# Varying a minibinder against a DUF4145 domain-containing protein

The target was a DUF4145 domain-containing protein from Phascolarctobacterium, possibly a single domain of it: MASGFSFLRTQFPGLEKTGEFAERYLYSDSNSCLFKLGLLCEDIVNKMFDFDNIAMPYQMKDTLVNKIRLLENEEYITEDLARIMHRLRLGGNEARHEGTDSLQTNPASGLRICAKAAIYRALWQAGLLP

The starting design was a 76-residue minibinder: MKRKESLPFVLLMNLILIRGMVFDSDEVPEDIKEKGKRLFNEGKKYFENPDGMKLIPLEFADEVDEYIKELLKALD

Co-folded model of the target and the binder:
Amino acid sequence: MASGFSFLRTQFPGLEKTGEFAERYLYSDSNSCLFKLGLLCEDIVNKMFDFDNIAMPYQMKDTLVNKIRLLENEEYITEDLARIMHRLRLGGNEARHEGTDSLQTNPASGLRICAKAAIYRALWQAGLLP
Amino acid sequence: MKRKESLPFVLLMNLILIRGMVFDSDEVPEDIKEKGKRLFNEGKKYFENPDGMKLIPLEFADEVDEYIKELLKALD
Repeated sequence: MASGFSFLRTQFPGLEKTGEFAERYLYSDSNSCLFKLGLLCEDIVNKMFDFDNIAMPYQMKDTLVNKIRLLENEEYITEDLARIMHRLRLGGNEARHEGTDSLQTNPASGLRICAKAAIYRALWQAGLLP
Repeated sequence: MKRKESLPFVLLMNLILIRGMVFDSDEVPEDIKEKGKRLFNEGKKYFENPDGMKLIPLEFADEVDEYIKELLKALD
């Protein structure tokens, strides 16, 4: 069956695949979903910069965090959207790091992984929330 | 003025958020969910081809921005 992200297929096939992946694997592979949502956020931010010919000031490092800050400060995006984007950025960064190390170094890491899966579920539902 | 030029990608991000947060949620109040589904179905047509993105009404994009605020408050 066609997903609710099929409207992206023609112009934004990468975003379509990310949305479909997130819907299908949110609870079974939460770290991969968080990572892909972080990439989705970055892709959209870069498209905003390209579409409006926005350039980073030469004194600012060309990082996703600074790009989102610039978009908010210059009122290209709302505060609400900026906060959601920062949550997606941080969740993606955390998923990359957590997927490599946390289970190996701490006997209680299983509980922390479960808490992060609950946070990922809350981040998906609520992280698209405050 | 530059924020109006990036309007299509702001709307695109907001539609993706509505699809991800609203459609299958048990936590979103039903009237908020119905409004989000309507806005999503109306808005997605602007992204079916590149020419559609030039046709996005400012009033519609603003309505979606206000909806996101309403959604976040309802889930607070």

The site was mostly helical and largely hydrophobic. The binder's first helix lay against target residues Phe7, Leu8, Phe12, Ile44, Met48, Phe51, Leu81 and Ile84. Its second helix also covered the target's Phe7, and its third reached Asp80. Another acidic target residue, Asp52, sat where the binder's opening loop entered the first helix.

All structures and binding effects described here were computed rather than measured. Each step mutated the parent sequence, meaning the best design up to that point.

## Step 1: Asparagine in place of Glu5

Relative to the starting design, asparagine in place of Glu5 was predicted to bind about the same. This glutamate, in the binder's opening loop, had put a negative charge near the target's Asp52. The neutral asparagine rested against Asp52 instead, but removing the apparent repulsion brought no clear benefit, and Glu5 stayed.

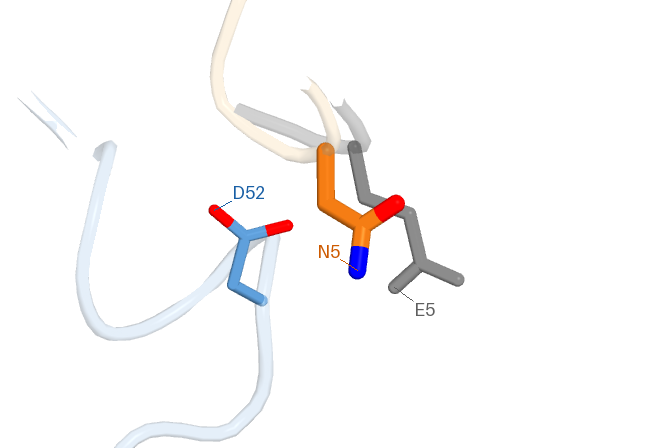
Asparagine in place of Glu5 beside the target's Asp52, with the old side chain gray, the new one orange and the target blue. Throughout, dashed lines are the polar contacts of just the one model drawn; a bond that most other predictions lack is treated as absent in the text.

## Step 2: Histidine in place of Lys69

With histidine in place of Lys69, the binder was expected to hold the target more tightly. On the third helix, lysine had only grazed the target's Asp80, whereas histidine packed against it and formed a hydrogen bond. The binder's Asp65 also gained contact with the target's Thr78. A compact ring may have been easier to position than a long, flexible lysine. His69 was carried forward.

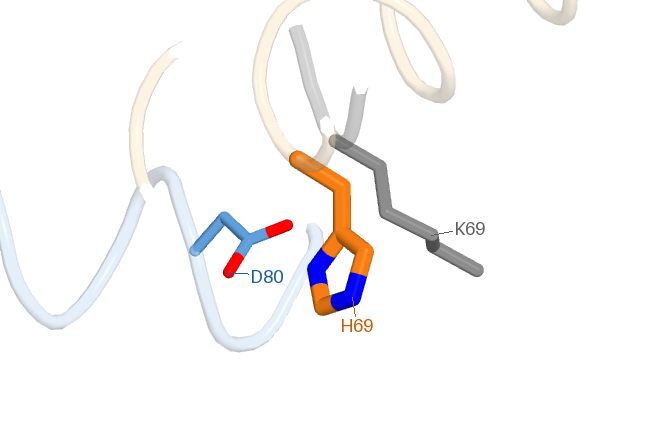
Histidine in place of Lys69, with the target's Asp80.

## Step 3: Asparagine in place of Lys2

Asparagine in place of Lys2 left predicted affinity about where it was. This loop lysine had lain against the target's Tyr76 and formed a salt bridge with its Glu74, while asparagine made no lasting contact. The bridge apparently contributed little, as is common near a flexible chain end. The parent sequence was kept.

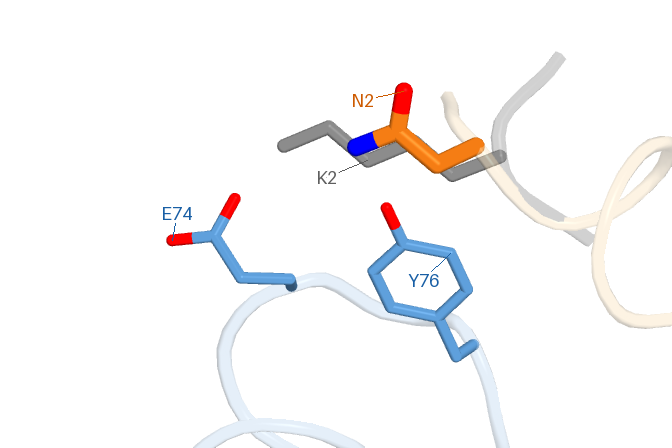
Asparagine in place of Lys2, with the target's Glu74 and Tyr76.

## Step 4: Alanine in place of Leu12

For alanine in place of Leu12, modelled binding improved over the parent sequence. Leucine had reached from the first helix to the target's Phe7, Leu8 and Phe12, while alanine only brushed Phe7 and Leu8. The binder's Pro8, Met13 and Ile16 also lost touch with the target's Phe51, Leu40 and Leu8, respectively.

The gains came in the opening loop. The binder's Lys4 now hydrogen-bonded to the target backbone at Glu74 and Glu75, and its Glu5 leaned on the target's Phe51. Removing bulk may have let the binder settle in a way that suited this loop. Ala12 joined His69 in the parent sequence.

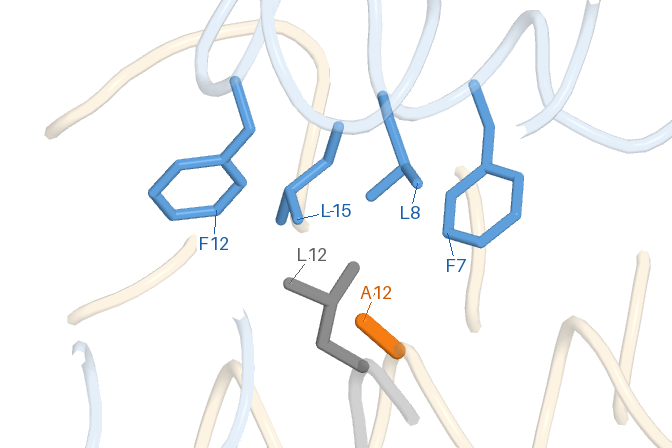
Alanine in place of Leu12, with the target's Phe7, Leu8, Phe12 and Leu15.

## Step 5: Asparagine in place of Leu15, valine in place of Arg19, glutamine in place of Phe47

Compared with the parent sequence, a variant with asparagine in place of Leu15, valine in place of Arg19 and glutamine in place of Phe47 was predicted to bind far worse. On the first helix, position 15 lost its packing against the target's Phe7, and position 19 its faint contact with Gly4. On the second, Phe47 had covered the target's Phe7, Leu8 and Phe12, but glutamine reached only Phe7.

The binder also moved, and its Phe40 came away from the target's Phe7. Polar amides plausibly made a poor cover for this oily patch, though no single mutation could be blamed. All three were dropped.

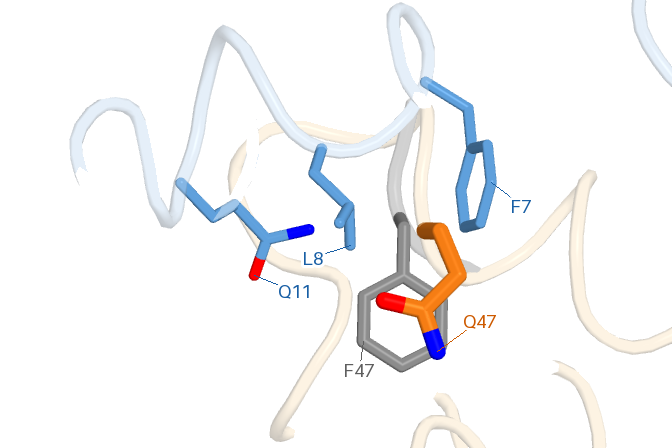
Glutamine in place of Phe47, with the target's Phe7, Leu8 and Gln11 and the old binder overlaid on the new pose.

## Step 6: Asparagine in place of Ser6

With asparagine in place of Ser6, the binder was expected to hold the target far less tightly. At the start of the first helix, serine had touched the target's Met48 and hydrogen-bonded to Asp52 through both backbone and side chain. Asparagine kept the Met48 contact and a side-chain bond, and reached the target's Tyr76, but lost the backbone bond.

The binder shifted, pulling its Lys4 off the target's Glu74, Glu75 and Tyr76 and bringing the charge of its Glu5 near Asp52. The larger side chain probably did not fit the original arrangement, and Ser6 was retained.

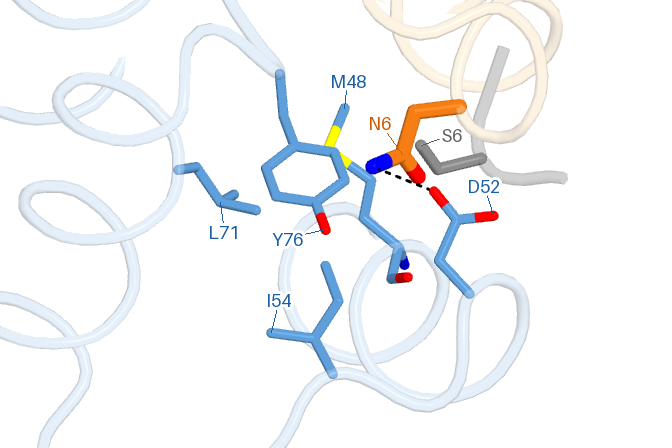
Asparagine in place of Ser6, with the target's Met48, Asp52 and Tyr76.

## Step 7: Tyrosine in place of Gly20

Tyrosine in place of Gly20 made little difference to computed affinity. This first-helix glycine had shared a backbone hydrogen bond with the target's Leu123. In an altered pose, tyrosine instead lay against the target's Gly4, Phe5 and Glu23, hydrogen-bonding to Glu23 and the Gly4 backbone. The new contacts may merely have offset what was lost, and glycine stayed.

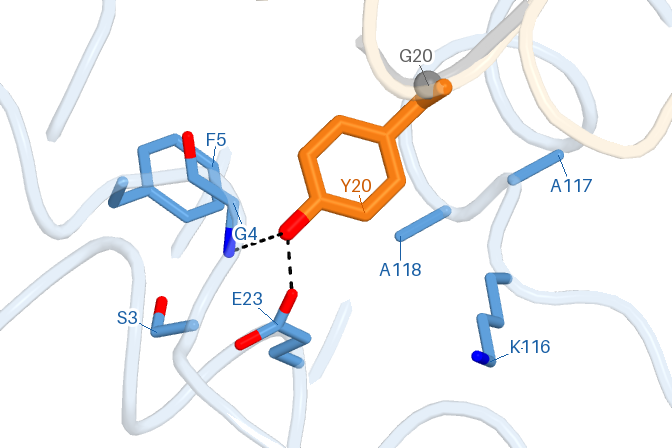
Tyrosine in place of Gly20, with target residues including Gly4, Phe5 and Glu23.

## Step 8: Valine in place of Phe40

For valine in place of Phe40, modelled binding held steady against the parent sequence. The second-helix ring had rested on the target's Phe7. Valine made no consistent contact, and the binder repositioned. That ring contact seemed dispensable, but the mutation offered no advantage and was not kept.

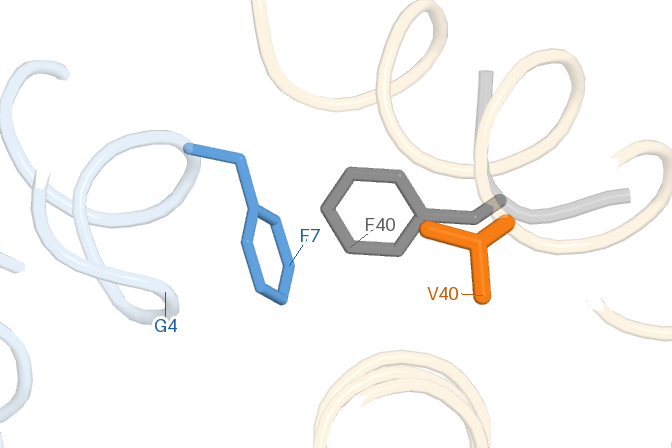
Valine in place of Phe40, with the target's Gly4 and Phe7.

## Step 9: Asparagine in place of Ser25

Relative to the parent sequence, asparagine in place of Ser25 was predicted to bind equally well. This loop serine had no stable partner on the target, and asparagine only skimmed the target's Gln125. A polar exchange at the rim probably had little to act on. The parent sequence stood.

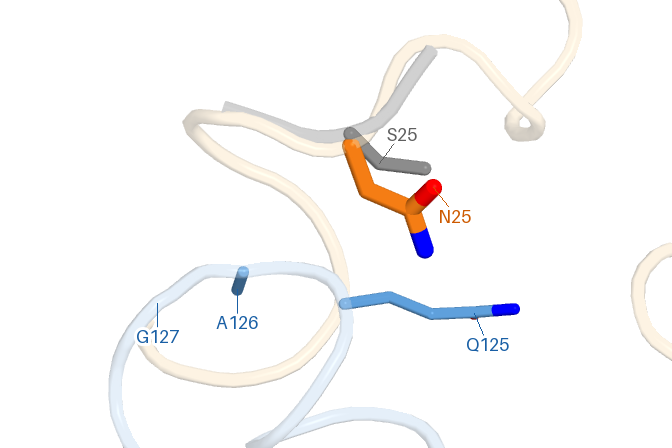
Asparagine in place of Ser25, with the target's Gln125, Ala126 and Gly127.

## Step 10: Valine in place of Pro50

With valine in place of Pro50, the binder was expected to hold the target much as before. The loop proline had sat against the target's Gln11, which valine scarcely reached. Neither that contact nor proline's rigidity appeared essential. Pro50 remained.

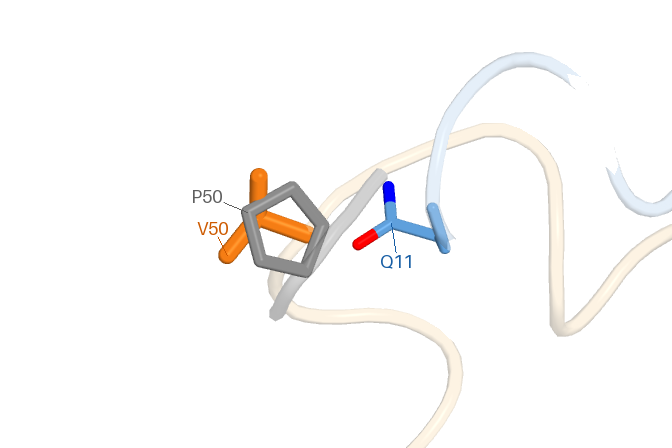
Valine in place of Pro50, with the target's Gln11.

## Step 11: Threonine in place of Phe40

Threonine in place of Phe40 left predicted affinity essentially unchanged. Like valine, it gave up the contact with the target's Phe7. Small polar and small nonpolar side chains were thus both tolerated, perhaps because the binder's Leu15 and Phe47 also covered that ring. The mutation was set aside.

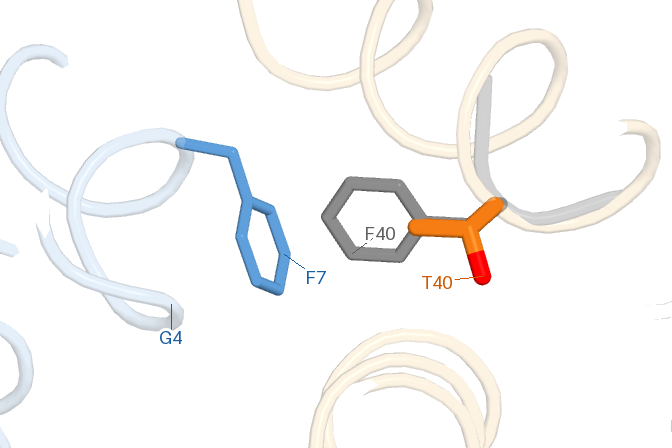
Threonine in place of Phe40, with the target's Gly4 and Phe7.

## Step 12: Valine in place of Glu5

For valine in place of Glu5, modelled binding deteriorated sharply against the parent sequence. By now the glutamate packed against the target's Phe51 and used its backbone to hydrogen-bond to Asp52. Valine simply lay against Asp52, and the binder's Lys4 lost its hold on the target's Glu74, Glu75 and Tyr76. A new backbone bond between the binder's Arg3 and the target's Glu75 did not compensate.

Asparagine had been tolerated here in step 1, before the loop made its newer contacts, so the position may have become sensitive only afterward. Glu5 was kept.

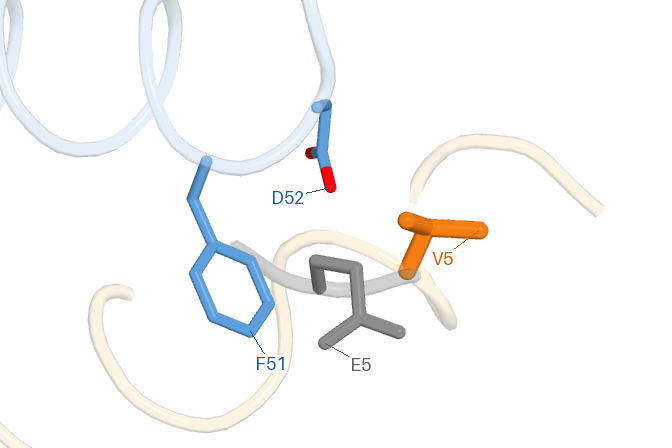
Valine in place of Glu5, with the target's Phe51 and Asp52.

## Step 13: Lysine in place of Phe9, glutamate in place of Ala12, lysine in place of Asp26

Against the parent sequence, a variant with lysine in place of Phe9, glutamate in place of Ala12 and lysine in place of Asp26 was predicted to bind far worse. It could not be placed reliably on the target, so its contacts were unknown.

Previously, Phe9 had nestled among the target's Phe12, Lys47, Met48 and Phe51, Ala12 had faced Phe7 and Leu8, and the loop residue Asp26 had made no regular contact. Burying charges in a hydrophobic surface is costly and was a likely cause, although the mutations were not tested separately. None was retained.

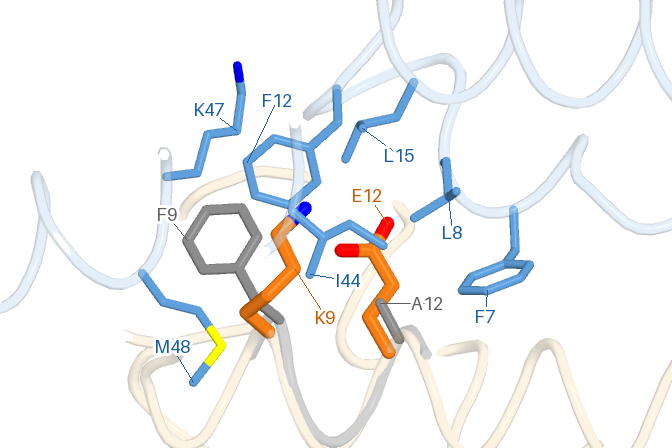
Lysine in place of Phe9 and glutamate in place of Ala12, overlaid on the earlier design's pose, with target residues including Phe7, Leu8, Phe12 and Met48.

## Step 14: Histidine in place of Glu5

With histidine in place of Glu5, the binder was expected to hold the target far more weakly. In a displaced pose, histidine touched the target's Asp52 and Tyr76 but lacked glutamate's Phe51 contact and backbone bond to Asp52. As with valine, the binder's Lys4 let go of the target's Glu74, Glu75 and Tyr76, suggesting that the loop's contacts depended on one another. The parent sequence stayed.

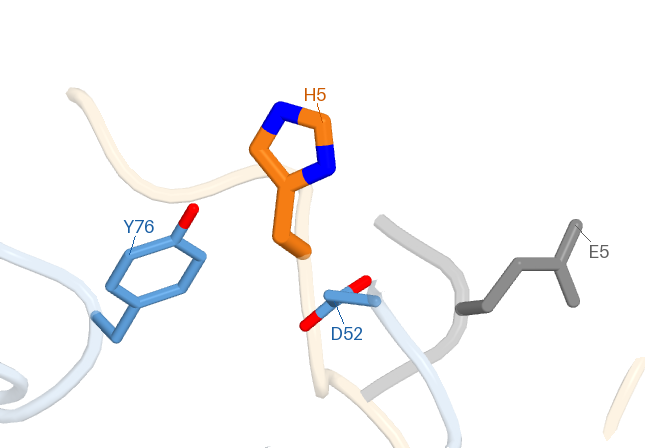
Histidine in place of Glu5, with the target's Asp52 and Tyr76 and the old binder overlaid on the new pose.

## Step 15: Threonine in place of Ser6

Threonine in place of Ser6 greatly weakened predicted affinity. It packed against the target's Met48 and Tyr76 but, despite having a hydroxyl, made none of serine's hydrogen bonds to Asp52. The binder's Glu5 also lost its bond to Asp52, and its Lys4 those to the target's Glu74 and Glu75. Together with the asparagine result, this suggested a space too tight for even an extra methyl group. Serine was kept.

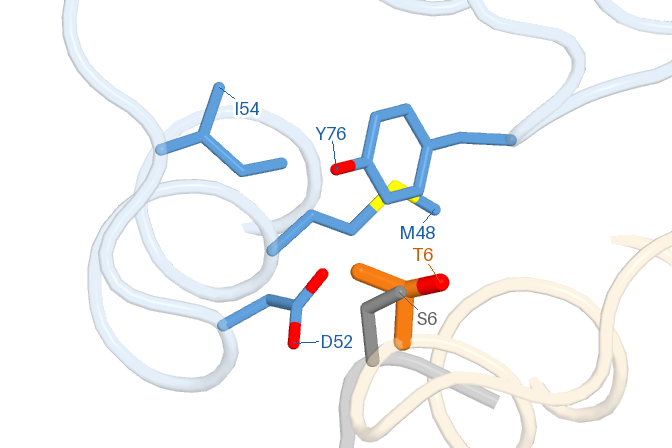
Threonine in place of Ser6, with the target's Met48, Asp52, Ile54 and Tyr76.

## Step 16: Leucine in place of Phe9, aspartate in place of Asn49, glutamate in place of Asp65

For leucine in place of Phe9, aspartate in place of Asn49 and glutamate in place of Asp65, modelled binding improved over the parent sequence. Leucine met the same target residues as phenylalanine: Phe12, Lys47, Met48 and Phe51. Loop position 49 still grazed the target's Gln11, and third-helix position 65 still rested on Thr78.

The binder's Ile16 regained the target's Leu8, but that had also happened in several poorly ranked variants. The contacts therefore did not explain the gain, and no one mutation could be credited. All three were carried forward.

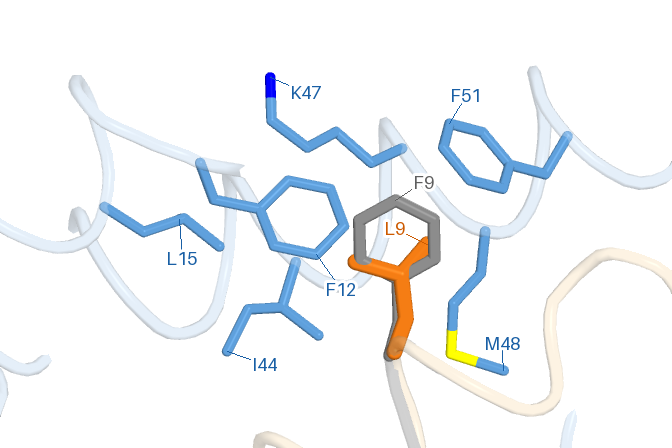
Leucine in place of Phe9, with target residues including Phe12, Lys47, Met48 and Phe51.

## The resulting design

The best design combined Leu9, Ala12, Asp49, Glu65 and His69. It was predicted to bind far better than the start, with a confidently modelled interface.

Its sequence was: MKRKESLPLVLAMNLILIRGMVFDSDEVPEDIKEKGKRLFNEGKKYFEDPDGMKLIPLEFADEVEEYIHELLKALD

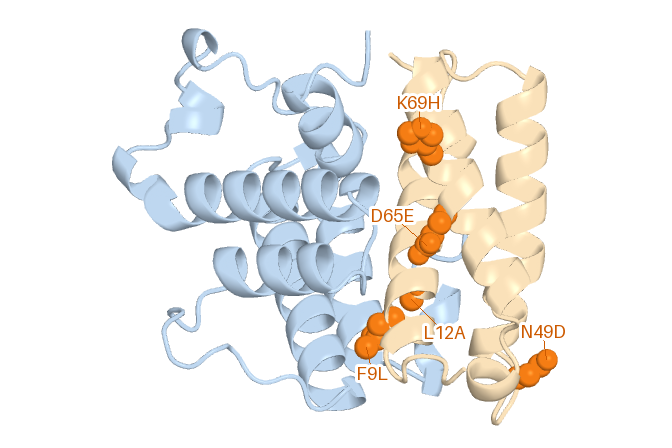
The whole final complex, with the target pale blue, the binder pale orange and the side chains that differ from the start as orange spheres.

## What this target wants from a binder

The predictions favored a hydrophobic face with closely fitted polar contacts at its edges. On the binder's first helix, leucine or phenylalanine suited position 9, and alanine was preferred to leucine at 12. Met13, Leu15, Ile16, Leu17 and Met21 extended the nonpolar surface, joined by Phe47 from the second helix. On the third helix, histidine at 69 was favored over lysine as a partner for the target's Asp80.

The most sensitive stretch tested was binder positions 4 to 6. The favored arrangement had Lys4 bonding to the target backbone at Glu74 and Glu75, Glu5 lying against the target's Phe51, and a small serine at 6 bonding to its Asp52. Binder positions 2, 20, 25, 40 and 50 tolerated the mutations tried.

The predictions argued against enlarging Ser6, and against valine or histidine at 5 once the loop was engaged. On the less direct evidence of combined mutations, they also disfavored charges at 9 and 12 and polar side chains at 15 and 47.